# Mutational analysis of a minibinder against nucleoid-associated protein CMJ77_07345

The target is the nucleoid-associated protein CMJ77_07345 from Planctomycetales, and the sequence used may represent one domain of it. The binding site is formed by several helical segments and their neighbouring loops.

Target sequence: MRQAQEMGGRMQEINEQLKVKRVQGEAGGGMVRVEANGLGEILKVTIEPSLIERQELEMIEDLVPAAVNQALRNAKEAHAELMKSLTDGFELPGLDEAMAKFTGGGNITD

The starting design is a 73-residue minibinder with three helices, the second of which lies along the site.

Starting sequence: SPRRRFRRRAEELTRELARRFGELGTEEADRAFLKAALALFEIATWGEDREEFEELFEAVREAAEEALRRLGQ

Structure prediction before any mutation:
Amino acid sequence: MRQAQEMGGRMQEINEQLKVKRVQGEAGGGMVRVEANGLGEILKVTIEPSLIERQELEMIEDLVPAAVNQALRNAKEAHAELMKSLTDGFELPGLDEAMAKFTGGGNITD
Amino acid sequence: SPRRRFRRRAEELTRELARRFGELGTEEADRAFLKAALALFEIATWGEDREEFEELFEAVREAAEEALRRLGQ
């Protein structure tokens, strides 16, 4: 009982850490940039003004999803890195292997 | 929505594990619980489809059950 309440407080703190974490995504050599937090919330999209000036609508429509997807992959990696750092040095048999496949960031060469 | 269902299932298992590991009362049990709980949080947050979620959910459950057996159950 007490331990479950203490863990609920820790999960809230972890959630807040992820919420203030910042990650970036970009596409087109930086012509579109996206900022997200560690929970995968998109916070800002910045589009190079020259794309607007040159009426490059199709390029914008291609680059925005690409930049968003990169930002989301980076958010997922940041999330996984925080989880790993909080439990570094402790192993549950079979769990790390299963989760590595899920995150796509398993470091086999280590 | 599938995302809300994933979240609900992860929360239910987390509460169950909190109780069971908490009854052991050791630092090792606390660390095992934390690892399982954080894994459940991650798959509920980032899980994309039901099949992937179910595979990972069961992997966490199995790892947690093994840990409970080794640590005092």

All structures, and all judgements of whether binding rises, falls or holds, are computed rather than measured. Each mutant is made from the working design, the best binder up to that point, and is compared with it. Mutations always refer to the binder.

## 1. Lys35Glu and Arg70Gln

Lys35Glu with Arg70Gln gives a much worse predicted binder. Lys35, on helix 2, normally forms a salt bridge with target Asp96, hydrogen-bonds to the backbone of Phe90 and packs against Thr87, Phe90 and Leu92. Arg70, on helix 3, only grazes target Pro93. The mutant has no reliable pose. Placing an acid beside Asp96 is the likelier cause, although the mutations are not tested separately.

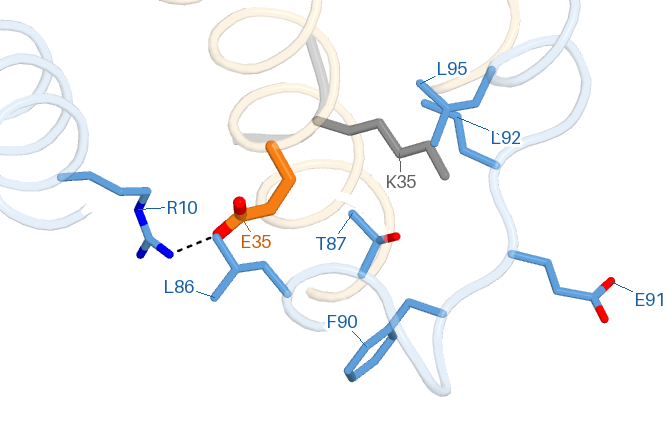
Lys35Glu near target Thr87, Phe90 and Leu92, with the old side chain in gray, the new one in orange and target residues in blue. Only one of the repeated predictions is pictured each time, with dashes for its possible hydrogen bonds; the text goes by what most predictions agree on, which may be fewer bonds.

## 2. Trp46His

The predicted affinity of the Trp46His mutant decreases sharply. At the end of helix 2, Trp46 rests against target Leu39, Gly40, Ala75, Lys76, His79 and Phe102, and hydrogen-bonds to His79. With histidine, the complex cannot be modelled with confidence. Histidine is also aromatic and can donate a hydrogen bond, so the size and nonpolar surface of the indole probably matter here.

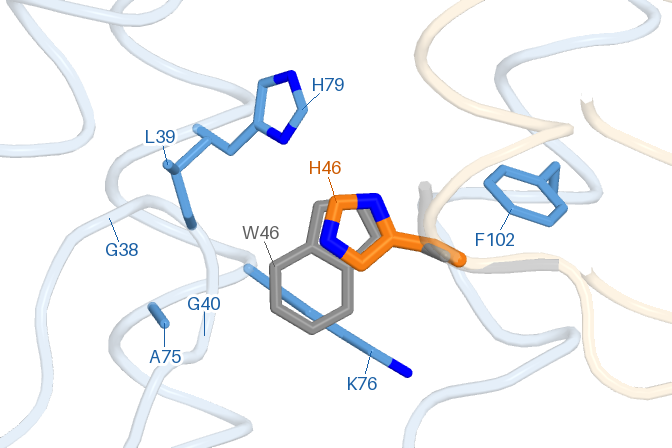
Trp46His among target Leu39, Lys76, His79 and Phe102.

## 3. Glu52Arg

Computed affinity following Glu52Arg is essentially unchanged. Glu52, on helix 3, packs against target Phe102, and arginine keeps that contact while bringing its positive charge close to target Lys76. Tolerance of the reversal suggests that charge matters little at this position. The working design stays the same.

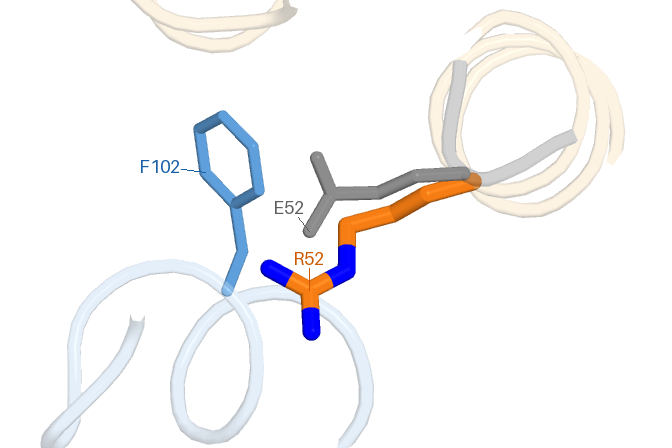
Glu52Arg beside target Phe102.

## 4. Phe21Glu

With Phe21Glu, predicted binding deteriorates. Both side chains at this helix 1 position merely brush target Gln3, and the binder even gains contacts elsewhere, from Ala32 to target Leu92 and from Ala63 to target Gly94 and Leu95. The interface does not explain the decline. One possibility is that phenylalanine supports the binder's own fold.

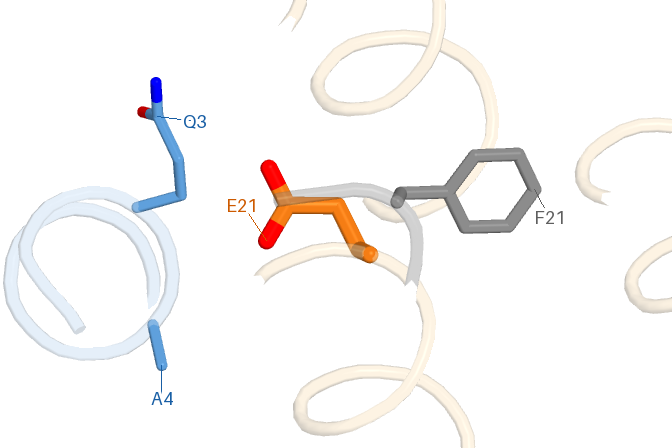
Phe21Glu near target Gln3 and Ala4.

## 5. Ala36Trp and Glu52Met

Ala36Trp with Glu52Met yields a far weaker predicted binder. Beforehand, Ala36 on helix 2 lightly touches target Leu92 and Glu52 lies against target Phe102; afterwards, no convincing binding mode is found. Since position 52 accepts arginine, the bulk of tryptophan at position 36 is the more plausible problem, though methionine cannot be excluded.

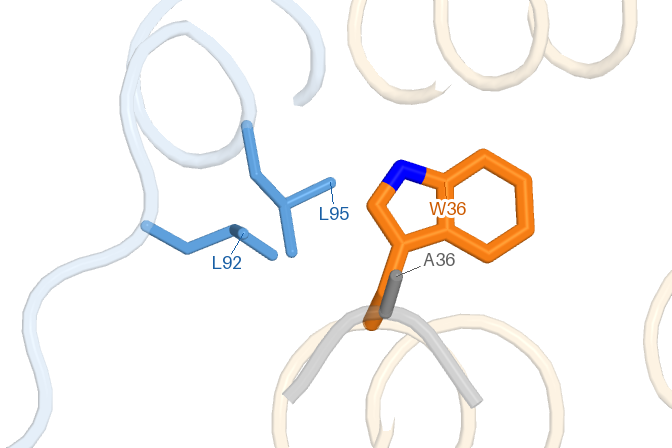
Ala36Trp near target Leu92 and Leu95.

## 6. Glu42Asn and Trp46Asp

The modelled affinity of the Glu42Asn and Trp46Asp mutant falls steeply. Glu42, on helix 2, ordinarily packs against target His79, Ala80, Met99 and Phe102, adjoining the Trp46 pocket. The two shorter, polar replacements leave no dependable pose. Losing the indole could suffice, as in mutant 2, so the effect of asparagine remains unknown.

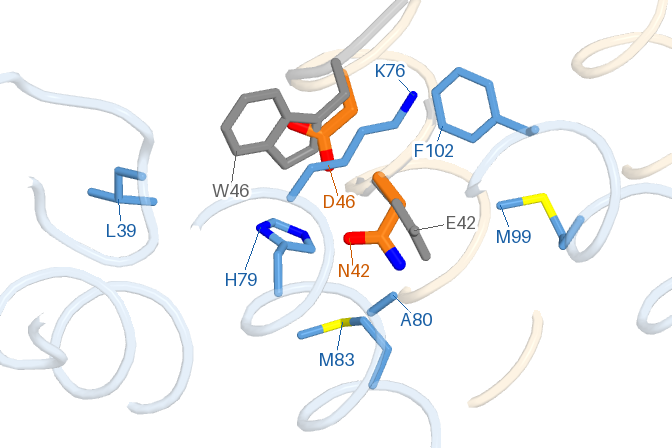
Trp46Asp and Glu42Asn, laid onto the earlier design's pose, near target Leu39, Lys76, His79, Met99 and Phe102.

## 7. Gly47Ala

Predicted affinity following Gly47Ala is higher. Position 47 lies in the loop after helix 2, where glycine and alanine alike make only marginal contact with target Phe102. Elsewhere, binder Ala63 now packs against target Leu95. Local contacts offer little explanation, but alanine may stiffen the loop beside Trp46 while adding little bulk. This mutant becomes the working design.

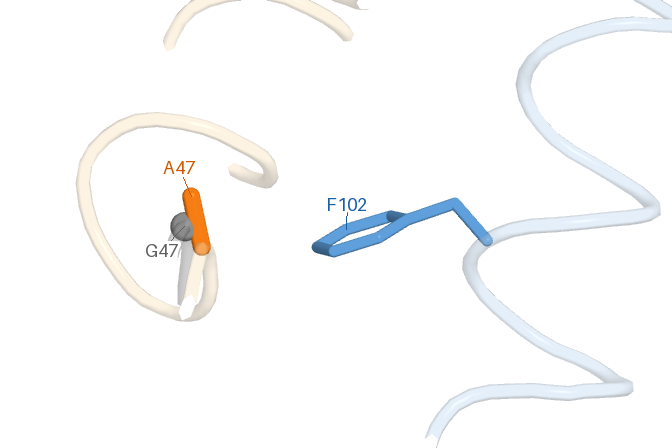
Gly47Ala beside target Phe102.

## 8. Phe33Tyr and Trp46Val

With Phe33Tyr and Trp46Val, predicted binding deteriorates severely. In the working design, Phe33 on helix 2 packs against target Met7, and Trp46 also reaches target Leu72 and Ile108. The mutant cannot be placed confidently on the target. Valine is nonpolar but probably too small for the pocket and cannot hydrogen-bond to His79; any effect of the tyrosine hydroxyl is masked.

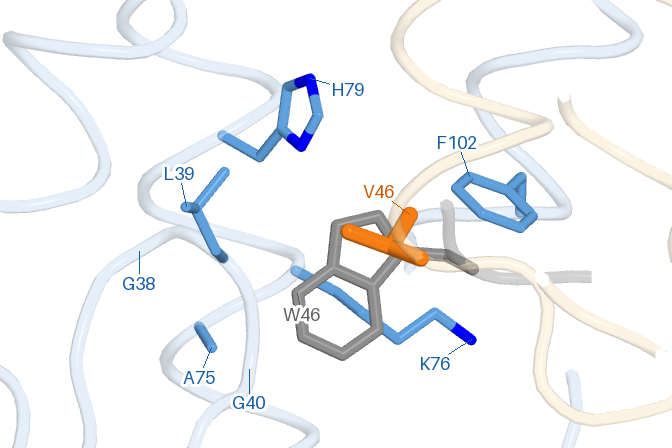
Trp46Val among target Leu39, Lys76, His79 and Phe102.

## 9. Ile43Thr and Val60Trp

Ile43Thr with Val60Trp makes a much poorer predicted binder. Ile43, on helix 2, packs against target Met99 and Phe102, whereas threonine holds no stable contact. On helix 3, Val60 meets target Leu95, but tryptophan meets Met99 instead. Binder Ala39, Phe41 and Glu42 lose their respective contacts with target Met99, Leu18 and Ala80. Lost nonpolar surface, crowding by tryptophan, or both may disturb the fit.

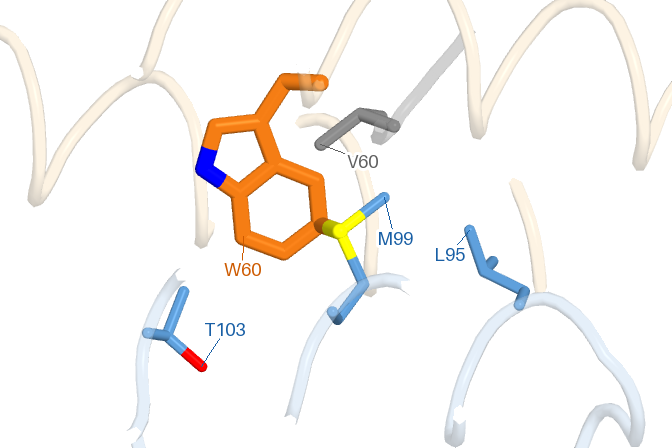
Val60Trp near target Leu95, Met99 and Thr103.

## 10. Leu34Phe and Ala36Ile

The predicted affinity of the Leu34Phe and Ala36Ile mutant increases. On helix 2, Leu34 contacts target Met7 and Thr87, and phenylalanine extends this to Arg10, Ile14 and Leu86. Isoleucine packs against target Leu92, which Ala36 only skims. Binder Lys35 and Thr45 gain contacts with target Leu95 and Leu39, respectively, while Glu42 loses target Phe102 and a hydrogen bond to Thr103, and Leu56 loses target Ala98.

Both side chains plausibly fill spare nonpolar space, but their contributions cannot be separated. Both enter the working design.

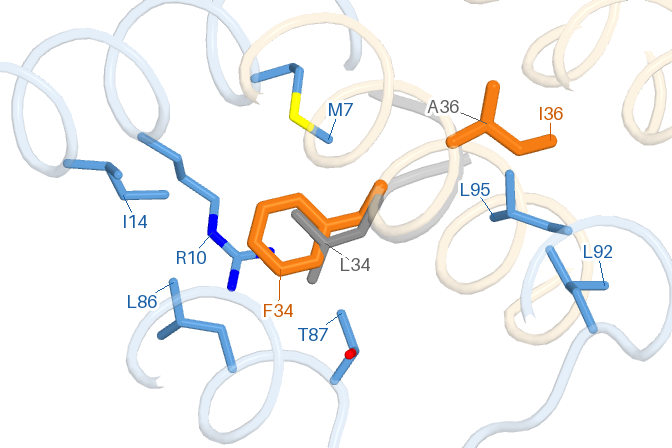
Leu34Phe and Ala36Ile near target Met7, Arg10, Ile14, Leu86 and Leu92.

## 11. Glu66Arg

Modelled affinity following Glu66Arg stays about the same. Glu66, on helix 3, has no persistent contact with the target, and arginine just reaches target Pro93 and Gly94. Binder Asp30 loses its hydrogen bond to target Gln3, and Thr45 its contact with target Leu39. The position appears peripheral, and the mutation is not kept.

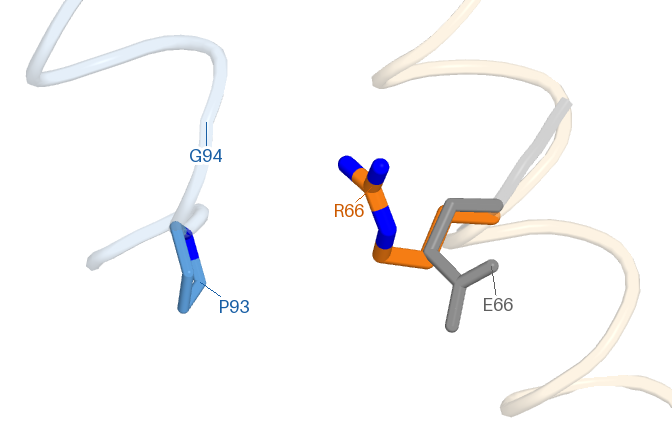
Glu66Arg near target Pro93 and Gly94.

## 12. Glu28Met and Lys35Trp

With Glu28Met and Lys35Trp, computed binding worsens greatly. On helix 2, methionine preserves the contact of Glu28 with target Phe90. Tryptophan packs broadly against target Thr87, Phe90, Leu92, Leu95 and Met99 and hydrogen-bonds to Asp96, but lacks lysine's salt bridge and its bond to the Phe90 backbone. Binder Glu42 regains target Phe102, while Phe34 and Thr45 lose target Thr87 and Leu39, respectively. Together with mutant 1, this suggests that extra packing cannot replace the positive charge, although neither mutant isolates position 35.

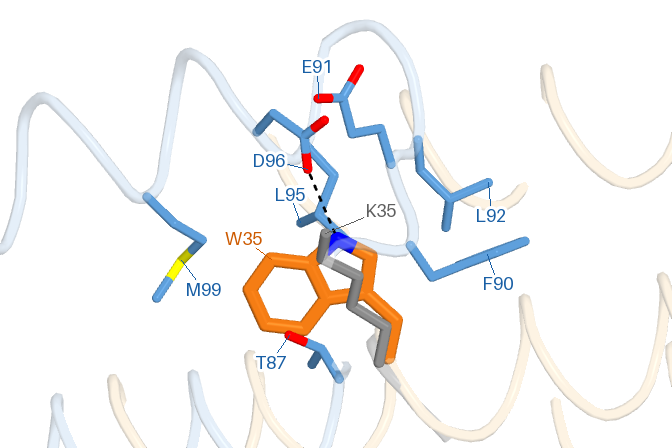
Lys35Trp among target Thr87, Phe90, Leu92, Leu95, Asp96 and Met99.

## 13. Ala47Lys and Glu52Ala

Ala47Lys with Glu52Ala gives a worse predicted binder. Lysine packs against target Phe102 more fully than Ala47 does, while shortening residue 52 removes its contact with the same ring. Binder Glu42 and Leu56 regain target Phe102 and Ala98, respectively. The loop may disfavor a long, charged residue, or position 52 may need enough length to reach Phe102, as glutamate and arginine do.

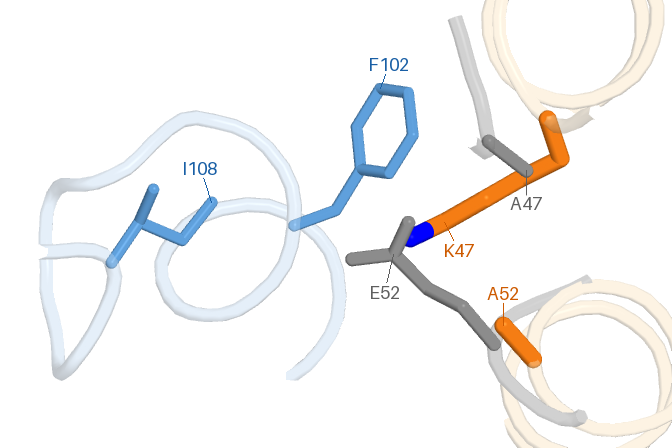
Ala47Lys and Glu52Ala near target Phe102 and Ile108.

## 14. Phe33Leu and Glu42Leu

The computed affinity of the Phe33Leu and Glu42Leu mutant rises. Leu33 retains the contact with target Met7. Leu42 keeps target His79 and Met99 and exchanges Ala80 for Phe102. Binder Arg7 gains a hydrogen bond to target Asn15, and Leu38 and Phe41 gain target Ile14 and Leu39, respectively. Removing a charge from largely nonpolar surroundings at position 42 is a reasonable explanation, but Leu33 may contribute. The working design takes on both mutations.

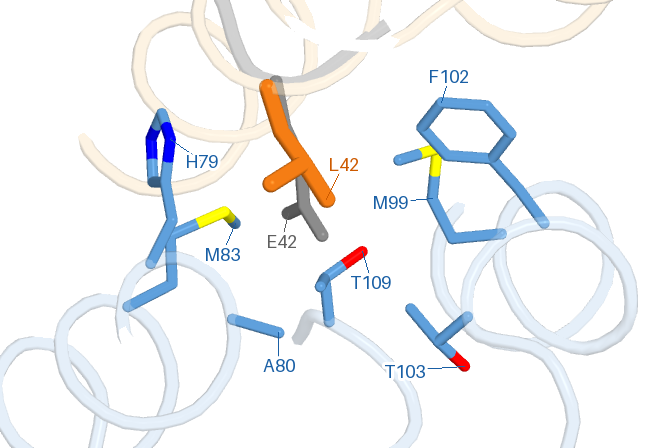
Glu42Leu near target His79, Ala80, Met99 and Phe102.

## 15. Ala18Arg and Leu38Asp

Predicted affinity following Ala18Arg and Leu38Asp is far lower. On helix 1, arginine adds target Gln3 to the Ala4 contact made by Ala18. Leu38, in the middle of helix 2, nestles among target Met11, Ile14, Met83 and Leu86; aspartate keeps only Met83 and forms a salt bridge with Arg10. Binder Phe34 loses target Ile14 and Leu86, and Arg7 loses its bond to target Asn15. The salt bridge probably cannot repay the cost of a charge in this hydrophobic patch, though Arg18 may share responsibility.

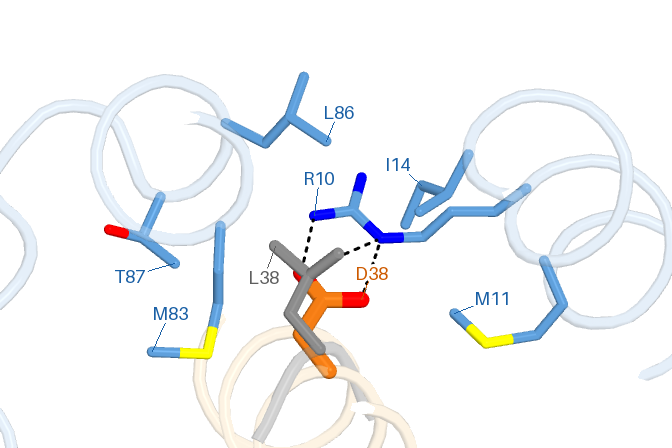
Leu38Asp among target Arg10, Met11, Ile14, Met83 and Leu86.

## 16. Ile43Val and Trp46Thr

With Ile43Val and Trp46Thr, predicted binding deteriorates strongly. Valine maintains the contacts of Ile43 with target Met99 and Phe102. Of the whole Trp46 pocket, however, threonine touches only target Lys76, and the hydrogen bond to His79 disappears. Binder Thr45 loses target Leu39 and His79, and Arg7 no longer bonds to target Asn15. As in the other position 46 mutants, the missing indole is the likely cause.

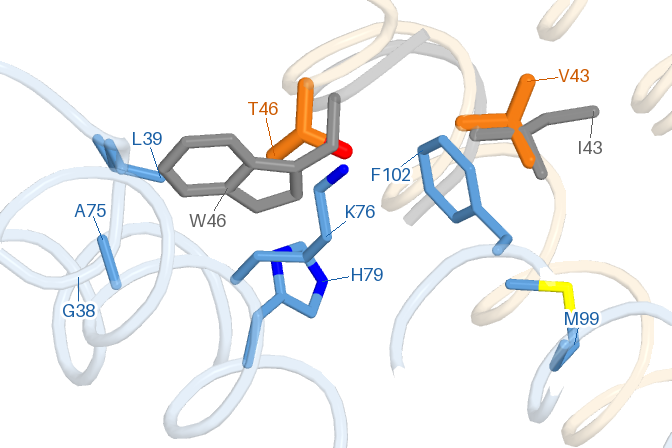
Trp46Thr and Ile43Val near target Leu39, Lys76, His79, Met99 and Phe102.

## 17. Leu33Trp and Ala47Leu

Leu33Trp with Ala47Leu produces a weaker predicted binder. Tryptophan contacts target Met7 as Leu33 does, and Leu47 packs against target Phe102, which alanine only brushes. Binder Leu56 regains target Ala98, but Phe34 and Ala37 both lose target Met7, and Arg7 loses its bond to target Asn15. Tryptophan may crowd its neighbours away from Met7, or the loop may again resist a larger residue.

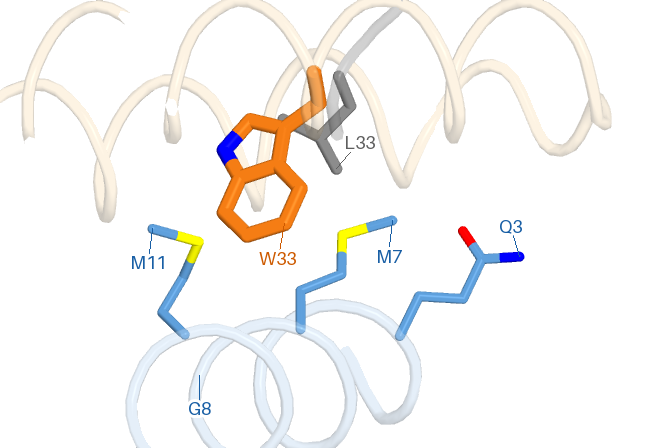
Leu33Trp near target Gln3, Met7, Gly8 and Met11.

## Final design

The best design is mutant 14, which carries Phe33Leu, Leu34Phe, Ala36Ile, Glu42Leu and Gly47Ala. It is predicted to bind far better than the starting design, and its interface is modelled with confidence.

Final sequence: SPRRRFRRRAEELTRELARRFGELGTEEADRALFKIALALFLIATWAEDREEFEELFEAVREAAEEALRRLGQ

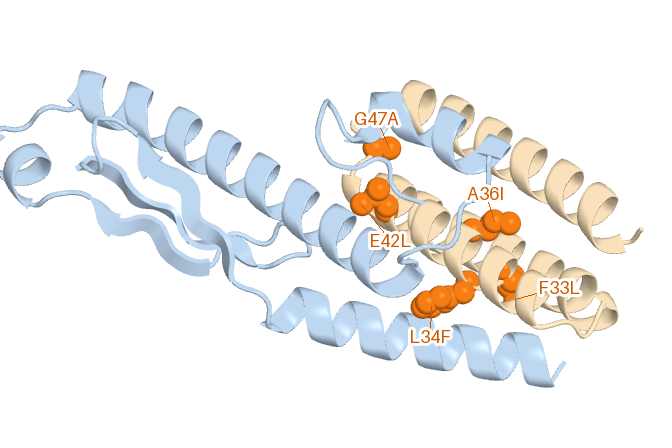
The final complex, with the target in pale blue, the binder in pale orange and side chains that differ from the start as orange spheres.

## What the target favors

The predictions favor a mostly hydrophobic face on binder helix 2, with specific polar contacts from Trp46 and Lys35. Tryptophan at position 46 fills the pocket around target Leu39, Lys76, His79 and Phe102, and every mutant with a smaller residue there fares far worse. Lysine at position 35 appears to be needed for target Asp96 and the Phe90 backbone.

Nonpolar side chains suit the remaining face, although this evidence comes from paired mutations. Binder Leu33, Phe34 and Leu38 together cover target Met7, Met11, Ile14, Met83 and Leu86; Ile36 meets target Leu92; and Leu42 and Ile43 meet target Met99 and Phe102. Alanine is preferred at loop position 47, while positions 52 and 66 tolerate either charge.

The predictions argue against acidic residues at binder positions 21, 35 and 38. With less certainty, they also disfavor threonine at 43, long side chains at 47 and tryptophan at 33, 35, 36 or 60, where added bulk accompanies weaker modelled binding.